# Mutating a nanobody against an Undibacterium DUF6916 protein

The target is a DUF6916 domain-containing protein from Undibacterium.

Target sequence: MNLSAELFQDHLQTSFFIPVQPEEKLELTLNAIQIRPEDQSPYHQFSLFFLCSDELQLQQGSYLLQHSNLPDMQLFLVPVANSGQTYTYQASFTIEKSQLG

Starting nanobody, numbered sequentially: QVQLQESGGGLVQAGGSLRLSCVASGRKIEGDNVVWFRQAPGKERKFVAAINDFGTNYAESVKGRFTISRDNAKNTVHLQMNSLKPEDTAVYYCHSSFIFTYDSYWGKGTQVTVSS

Predicted structure:
């Protein structure tokens, strides 16, 4: 599977899930994708922004994310904002364009 | 109250053009990630194009034919659709969101029908 922003574009505003216990999952909404300008860069760089309104706040780290239309994937999430009961997590990618096939 | 209103849809022959507008009221869309999606009957909503402070990006199926732009003074995002094909037939939705809150908004959609 090629990890690029295009993989996630159709899944904006849909739910991703992180298993936190054997039968419990934390629900995250993919809210935004930012793609850095790539003119003449050898890198494809983008970020995913996930929102969560659960009382459980994730620490920075690697998490298994599940989605009904995507394979399971491990993503490194960084908490970047808190607005009331909403937490925002960012996953950032830097991928050499030669590896996108 | 925040509202997004799409306009500019209609019936057009293949090869033709349409220009969609998404006008926001109740919030400034400057700085938002503004996205056009489209949905054909019985199918999942698909990404078309997005604009934000870092630039634009497009679904592969529309690259070179569609252009997204933003007029911050009019609080409006446009989608210029050229060289239309029957497979572009769908309801087109505008969505605007800020990256740090669930403050996100959908328009009601505008129908685009491309006849062969």
């Amino acid at each position: 599977m090629n990890l690029s922003a295009e993989l996630f574009q159709d899944h904006l505003q849909t739910s991703f899930f992180i298993p936190v216990q054997p039968e419990e999952k934390l629900e995250l909404t993919l809210n935004a994708i930012q793609i850095r300008p790539e003119d003449q860069s050898p890198y494809h760089q983008f970020s995913l922004f996930f929102l969560c309104s659960d009382e459980l706040q994730l620490q920075q780290g690697s998490y298994l994310l599940q989605h009904s239309n995507l394979p399971d994937m491990q993503l490194f999430l960084v908490p970047v904002a808190n607005s009331g009961q909403t937490y925002t997590y960012q996953a950032s990618f830097t991928i050499e364009k030669s590896q996108l096939g | 109250q925040v509202q997004l209103q799409e306009s500019g849809g209609g019936l057009v022959q293949a090869g033709g053009s349409l220009r969609l507008s998404c006008v926001a009221s109740g919030r400034k869309i400057e700085g938002d990630n503004v996205v056009w999606f489209r949905q054909a009957p019985g199918k999942e909503r698909k990404f078309v194009a997005a604009i934000n402070d870092f630039g634009t990006n497009y679904a592969e199926s529309v690259k070179g034919r569609f252009t997204i732009s933003r007029d911050n003074a009019k609080n409006t995002v446009h989608l210029q659709m050229n060289s239309l094909k029957p497979e572009d037939t769908a309801v087109y939705y505008c969505h605007s969101s800020f990256i740090f809150t669930y403050d996100s908004y959908w328009g009601k959609g505008t129908q685009v029908t491309v006849s062969s």

Every structure and every effect on binding described here is a computed prediction, not a measurement.

## 1. N57G+T101M

This variant is expected to hurt badly, and yields no reliable complex. In the incumbent (the best design so far), CDR2's Asn57 hydrogen-bonds to target Gln9 and rests against target Ile35, while CDR3's Thr101 only grazes the target. Glycine has no side chain to keep those contacts, though methionine may share the blame.

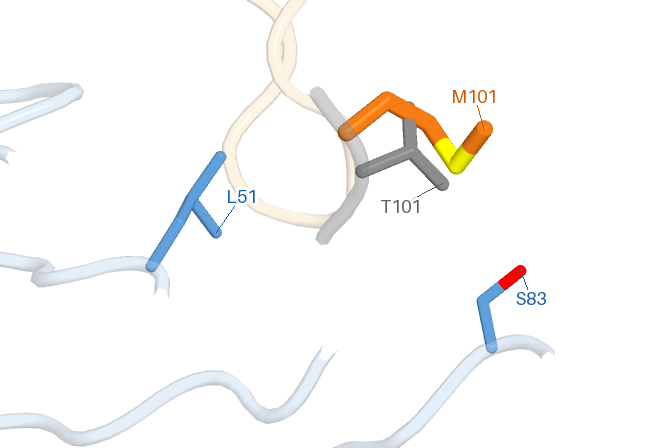
T101M beside Leu51 and Ser83, with the old side chain gray, the new one orange and target residues blue. Throughout, dashed lines are the polar contacts of just the one model drawn; some don't hold up in repeat predictions, and the text doesn't count them.

## 2. S97A

The calculation is indifferent to S97A. At this CDR3 position, serine and alanine both just brush target Gln13 and Asn31, so the hydroxyl seems dispensable here.

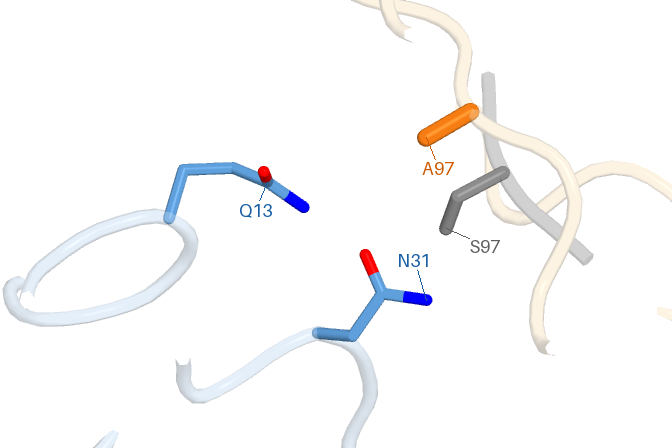
S97A with target Gln13 and Asn31.

## 3. Y58F+F100D

The pair is predicted to be deleterious. CDR2 residue 58 skims target Gln9 either way. In CDR3, Phe100 lies against target Ala81 and Thr88, which aspartate hardly reaches. A charge may suit this largely nonpolar spot poorly, but neither mutation is tested alone.

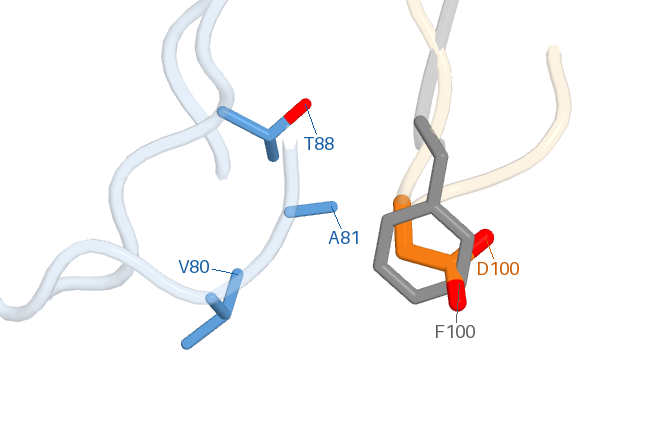
F100D with target Val80, Ala81 and Thr88.

## 4. F100P+Y102G

This combination is predicted to be neutral. Proline gives up most of Phe100's packing. Glycine loses CDR3 Tyr102's hydrogen bonds to the target backbone at Leu51 and Cys52, and its packing there and on Ser53 and Thr86. Binder Phe98 also loses its backbone bond to target Asn31.

Perhaps in compensation, binder His95 gains a hydrogen bond to target Gln13, and binder Ile99 reaches target Gln34.

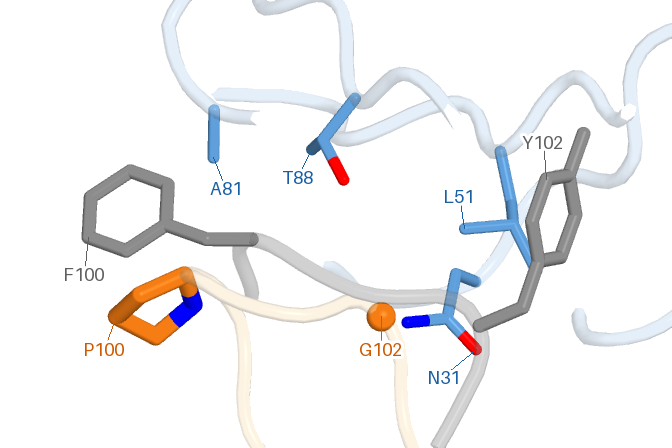
Y102G and F100P with target Asn31, Leu51, Ala81 and Thr88, the old binder overlaid on the new pose.

## 5. S97Q+I99M

S97Q+I99M is expected to make little difference. Gln97 hydrogen-bonds to target Gln13 and Asn31, but binder Phe98 loses its backbone bond to the latter. Met99 keeps isoleucine's contact with target Ala32 and cedes target Phe49 to binder Phe100. The trades appear to cancel.

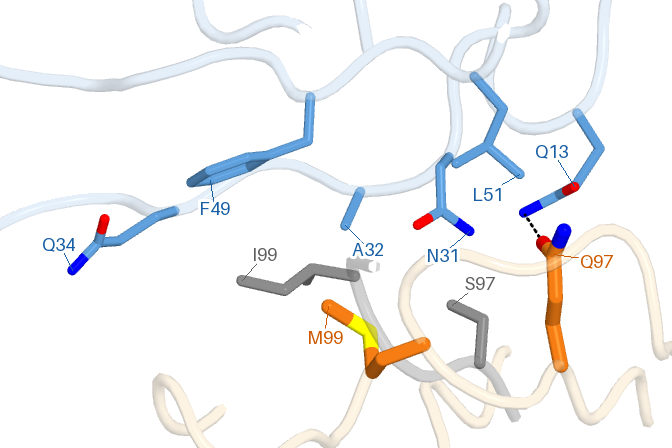
I99M and S97Q with target Gln13, Asn31, Ala32, Gln34, Phe49 and Leu51.

## 6. N57R+A59E

The calculation strongly disfavors these CDR2 mutations and finds no convincing pose. Long, charged side chains replace Asn57 and Ala59, which sits at the fringe of target Gln9. As in variant 1, losing asparagine's fit against target Gln9 and Ile35 is a plausible but unisolated cause.

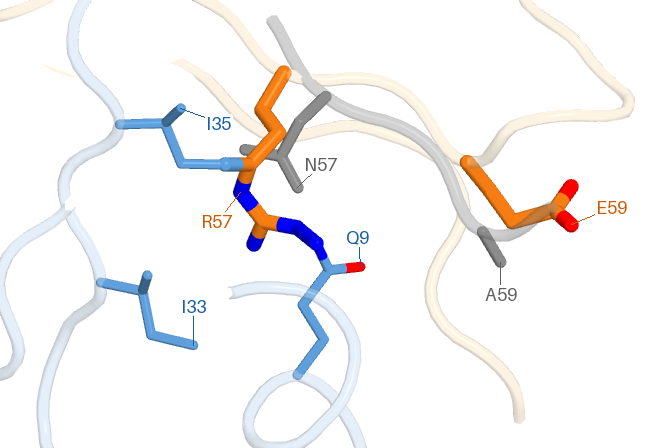
N57R and A59E with target Gln9, Ile33 and Ile35.

## 7. I99R

I99R is predicted to be neutral. Arginine abandons isoleucine's packing on target Ala32 and Phe49, only grazing Asn31, Leu51 and Thr88. Binder Phe54 picks up target Phe49, which may cushion the loss, while binder Phe37 slips off target Leu12.

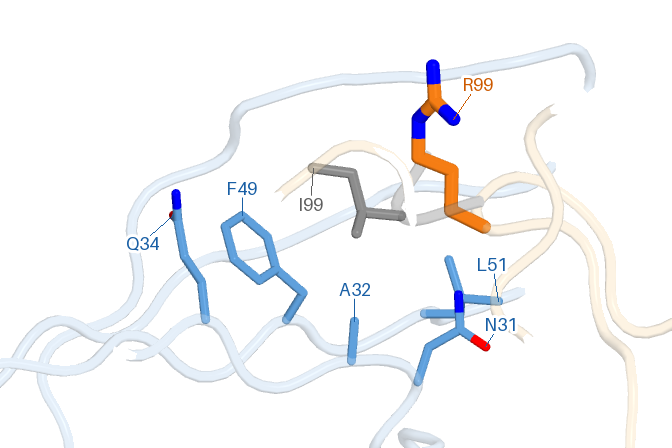
I99R with target Asn31, Ala32, Gln34, Phe49 and Leu51.

## 8. F98Y+Y102W

These aromatic swaps are expected neither to help nor to hurt. Tyr98 retains the backbone bond to target Asn31. Trp102 covers tyrosine's patch plus target Thr29, and shifts its hydrogen bonding to target Ser53 and Thr86. Binder Val35 loses target Leu12, possibly offsetting the broader coverage.

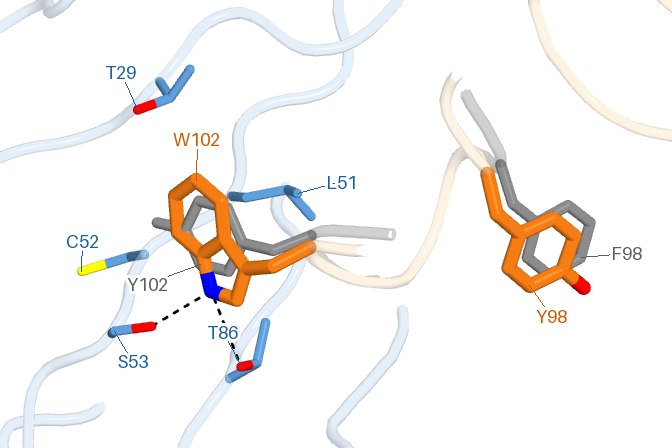
Y102W and F98Y with target Thr29, Leu51, Cys52, Ser53 and Thr86.

## 9. S97F+F98L

This variant is predicted to be severely deleterious, with no dependable pose. Leucine could in principle keep Phe98's backbone bond, so suspicion falls on the ring replacing little Ser97 beside target Gln13 and Asn31.

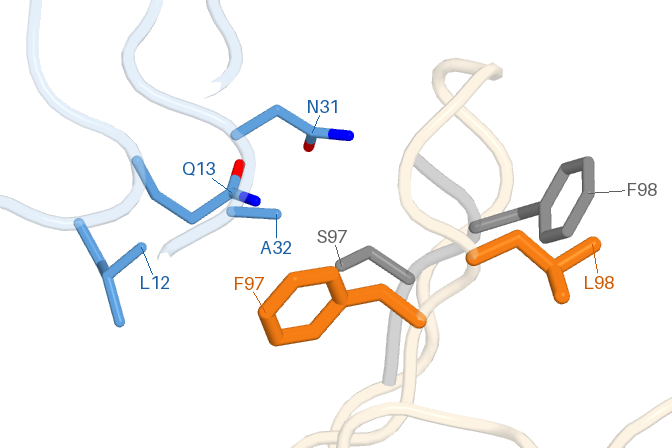
S97F and F98L with target Leu12, Gln13, Asn31 and Ala32.

## 10. F54M+S97K

F54M+S97K is heavily disfavored by the calculation, and its placement is uncertain. Methionine replaces the CDR2 ring resting on target Gln34, while lysine brings length and charge to position 97. Glutamine is tolerated there, so length alone seems an insufficient explanation.

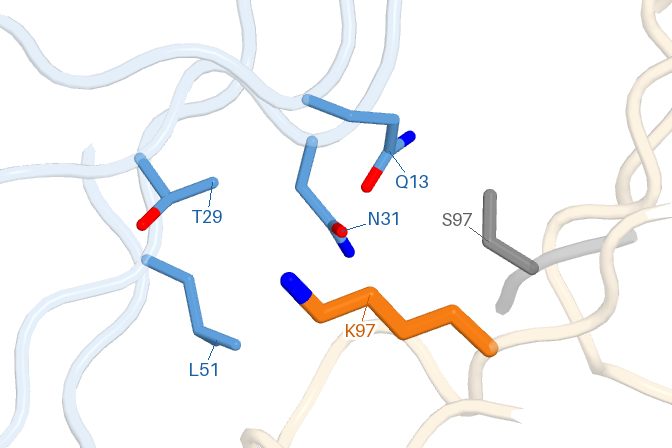
S97K with target Gln13, Thr29, Asn31 and Leu51.

## 11. N33D

N33D is expected to help greatly, and the variant becomes the incumbent. CDR1's Asn33 sits against target Ala32, whereas aspartate only lightly touches Ala32, Ile33 and Gln34. The shape is nearly unchanged, so the negative charge or altered hydrogen bonding may matter, but these contacts do not explain the gain.

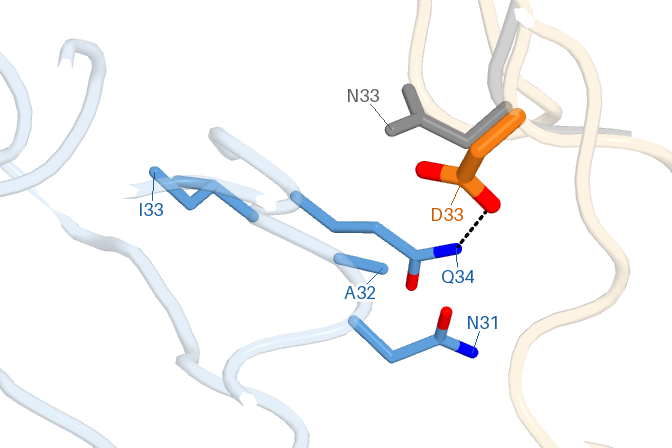
N33D with target Asn31, Ala32, Ile33 and Gln34.

## 12. D53E+F100P

On the Asp33 background, this pair is expected to hurt. CDR2 residue 53 makes no stable target contact in either form, and Pro100 loosens the packing on target Ala81 and Thr88. Binder Phe98 and Ile99 lose backbone bonds to target Asn31, and binder Tyr102 loses its bond to target Leu51's backbone. Proline may sit awkwardly in a loop that retains Tyr102, although Glu53 could contribute.

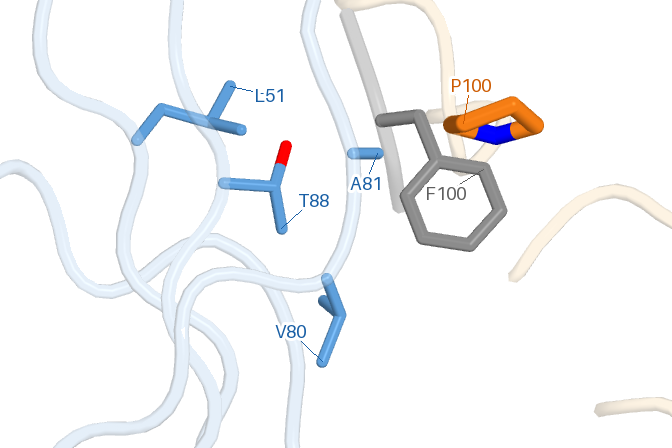
F100P with target Leu51, Val80, Ala81 and Thr88.

## 13. F98L+F100L

The calculation disfavors the two leucines. Leu98 keeps the backbone bond to target Asn31. Leu100 preserves phenylalanine's packing, adds target Phe49 and forms a backbone bond to target Thr88, while binder Ile99 gains target Gln34. Binder Tyr102 loses its bond to target Ser53's backbone, but overall the contacts account poorly for the decline.

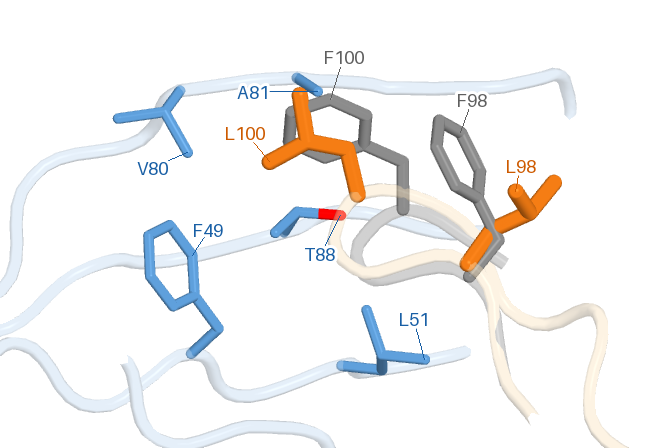
F100L and F98L with target Phe49, Leu51, Val80, Ala81 and Thr88.

## 14. S97Y

Alone, S97Y is predicted to be highly deleterious, leaving no trustworthy complex. Together with variant 9, this suggests that an aromatic ring cannot fit where serine skims target Gln13 and Asn31.

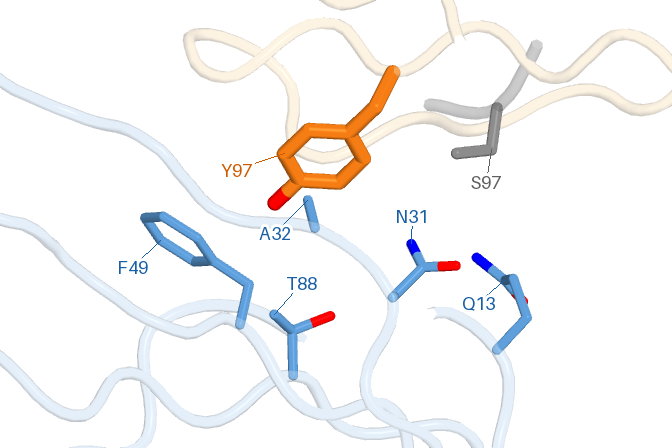
S97Y with target Gln13, Asn31, Ala32, Phe49 and Thr88.

## 15. F100P+Y102A

This pair is predicted to be beneficial and joins Asp33 in the incumbent. Pro100 trades phenylalanine's packing for light contact with target Ala81 and Asn82. Ala102 forfeits tyrosine's hydrogen bonds but still nestles against target Leu51 and Thr86. Binder Ile99 gains target Gln34, although it and binder Phe98 lose their backbone bonds to target Asn31.

Given variants 4 and 12, proline may work best with a small residue at 102, perhaps because the loop can then settle differently.

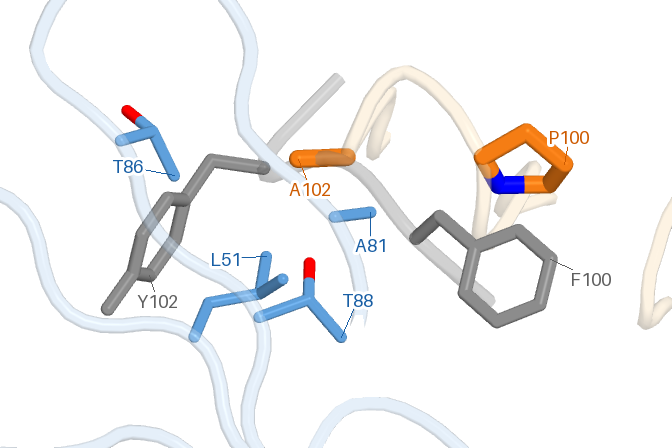
Y102A and F100P with target Leu51, Ala81, Thr86 and Thr88, the old binder overlaid on the new pose.

## 16. F54L+F98N

The calculation favors F54L+F98N, and both mutations are kept. Leu54 rests on target Gln34 as phenylalanine did. Phe98 has no lasting target contact in the incumbent, and asparagine just brushes target Asn31, while binder Ser97 gains a hydrogen bond to that residue's backbone. The new bond may explain the benefit, but neither mutation can be credited separately.

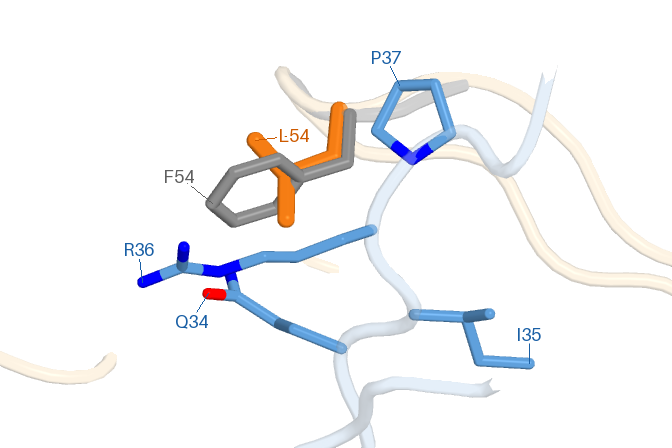
F54L with target Gln34, Ile35, Arg36 and Pro37.

## What the predictions favor

The best design carries N33D+F54L+F98N+F100P+Y102A. It has a confidently modelled interface and is predicted to bind far better than the starting nanobody.

Final sequence: QVQLQESGGGLVQAGGSLRLSCVASGRKIEGDDVVWFRQAPGKERKFVAAINDLGTNYAESVKGRFTISRDNAKNTVHLQMNSLKPEDTAVYYCHSSNIPTADSYWGKGTQVTVSS

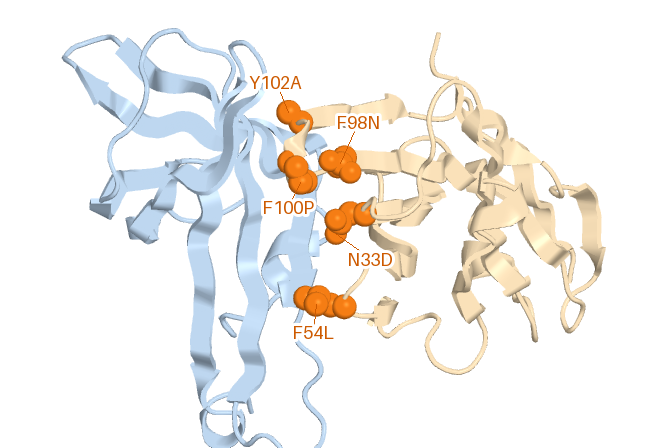
The final complex, with the target pale blue, the binder pale orange and mutated side chains as orange spheres.

The modelled interface rests partly on residues that are never mutated. Binder Val35, Phe37 and Phe47 give target Leu12 hydrophobic cover, and binder Lys46 forms a salt bridge with target Asp10. Target Gln13 receives hydrogen bonds from binder His95 and Ser104, and packing from binder Trp106.

The clearest predicted preference is aspartate at binder position 33, which in the final design contacts target Ala32 and hydrogen-bonds to target Gln34. Leucine suffices at 54, also against Gln34. Asn57 looks worth keeping for target Gln9 and Ile35, since both variants that replace it fare badly, albeit with other mutations present.

In CDR3, the predictions favor keeping serine at 97, beside target Asn31. Alanine and glutamine are tolerated in the starting background, but aromatics, and possibly lysine, are best avoided. Position 98 accommodates asparagine, whereas both variants with leucine there fare worse. Ile99 covers target Ala32, Gln34 and Phe49, though that position appears forgiving. Finally, the calculation prefers Pro100 and Ala102 as a pair over the original aromatics, with alanine against target Leu51 and Thr86. On this surface, bigger side chains and extra contacts do not reliably improve predicted binding.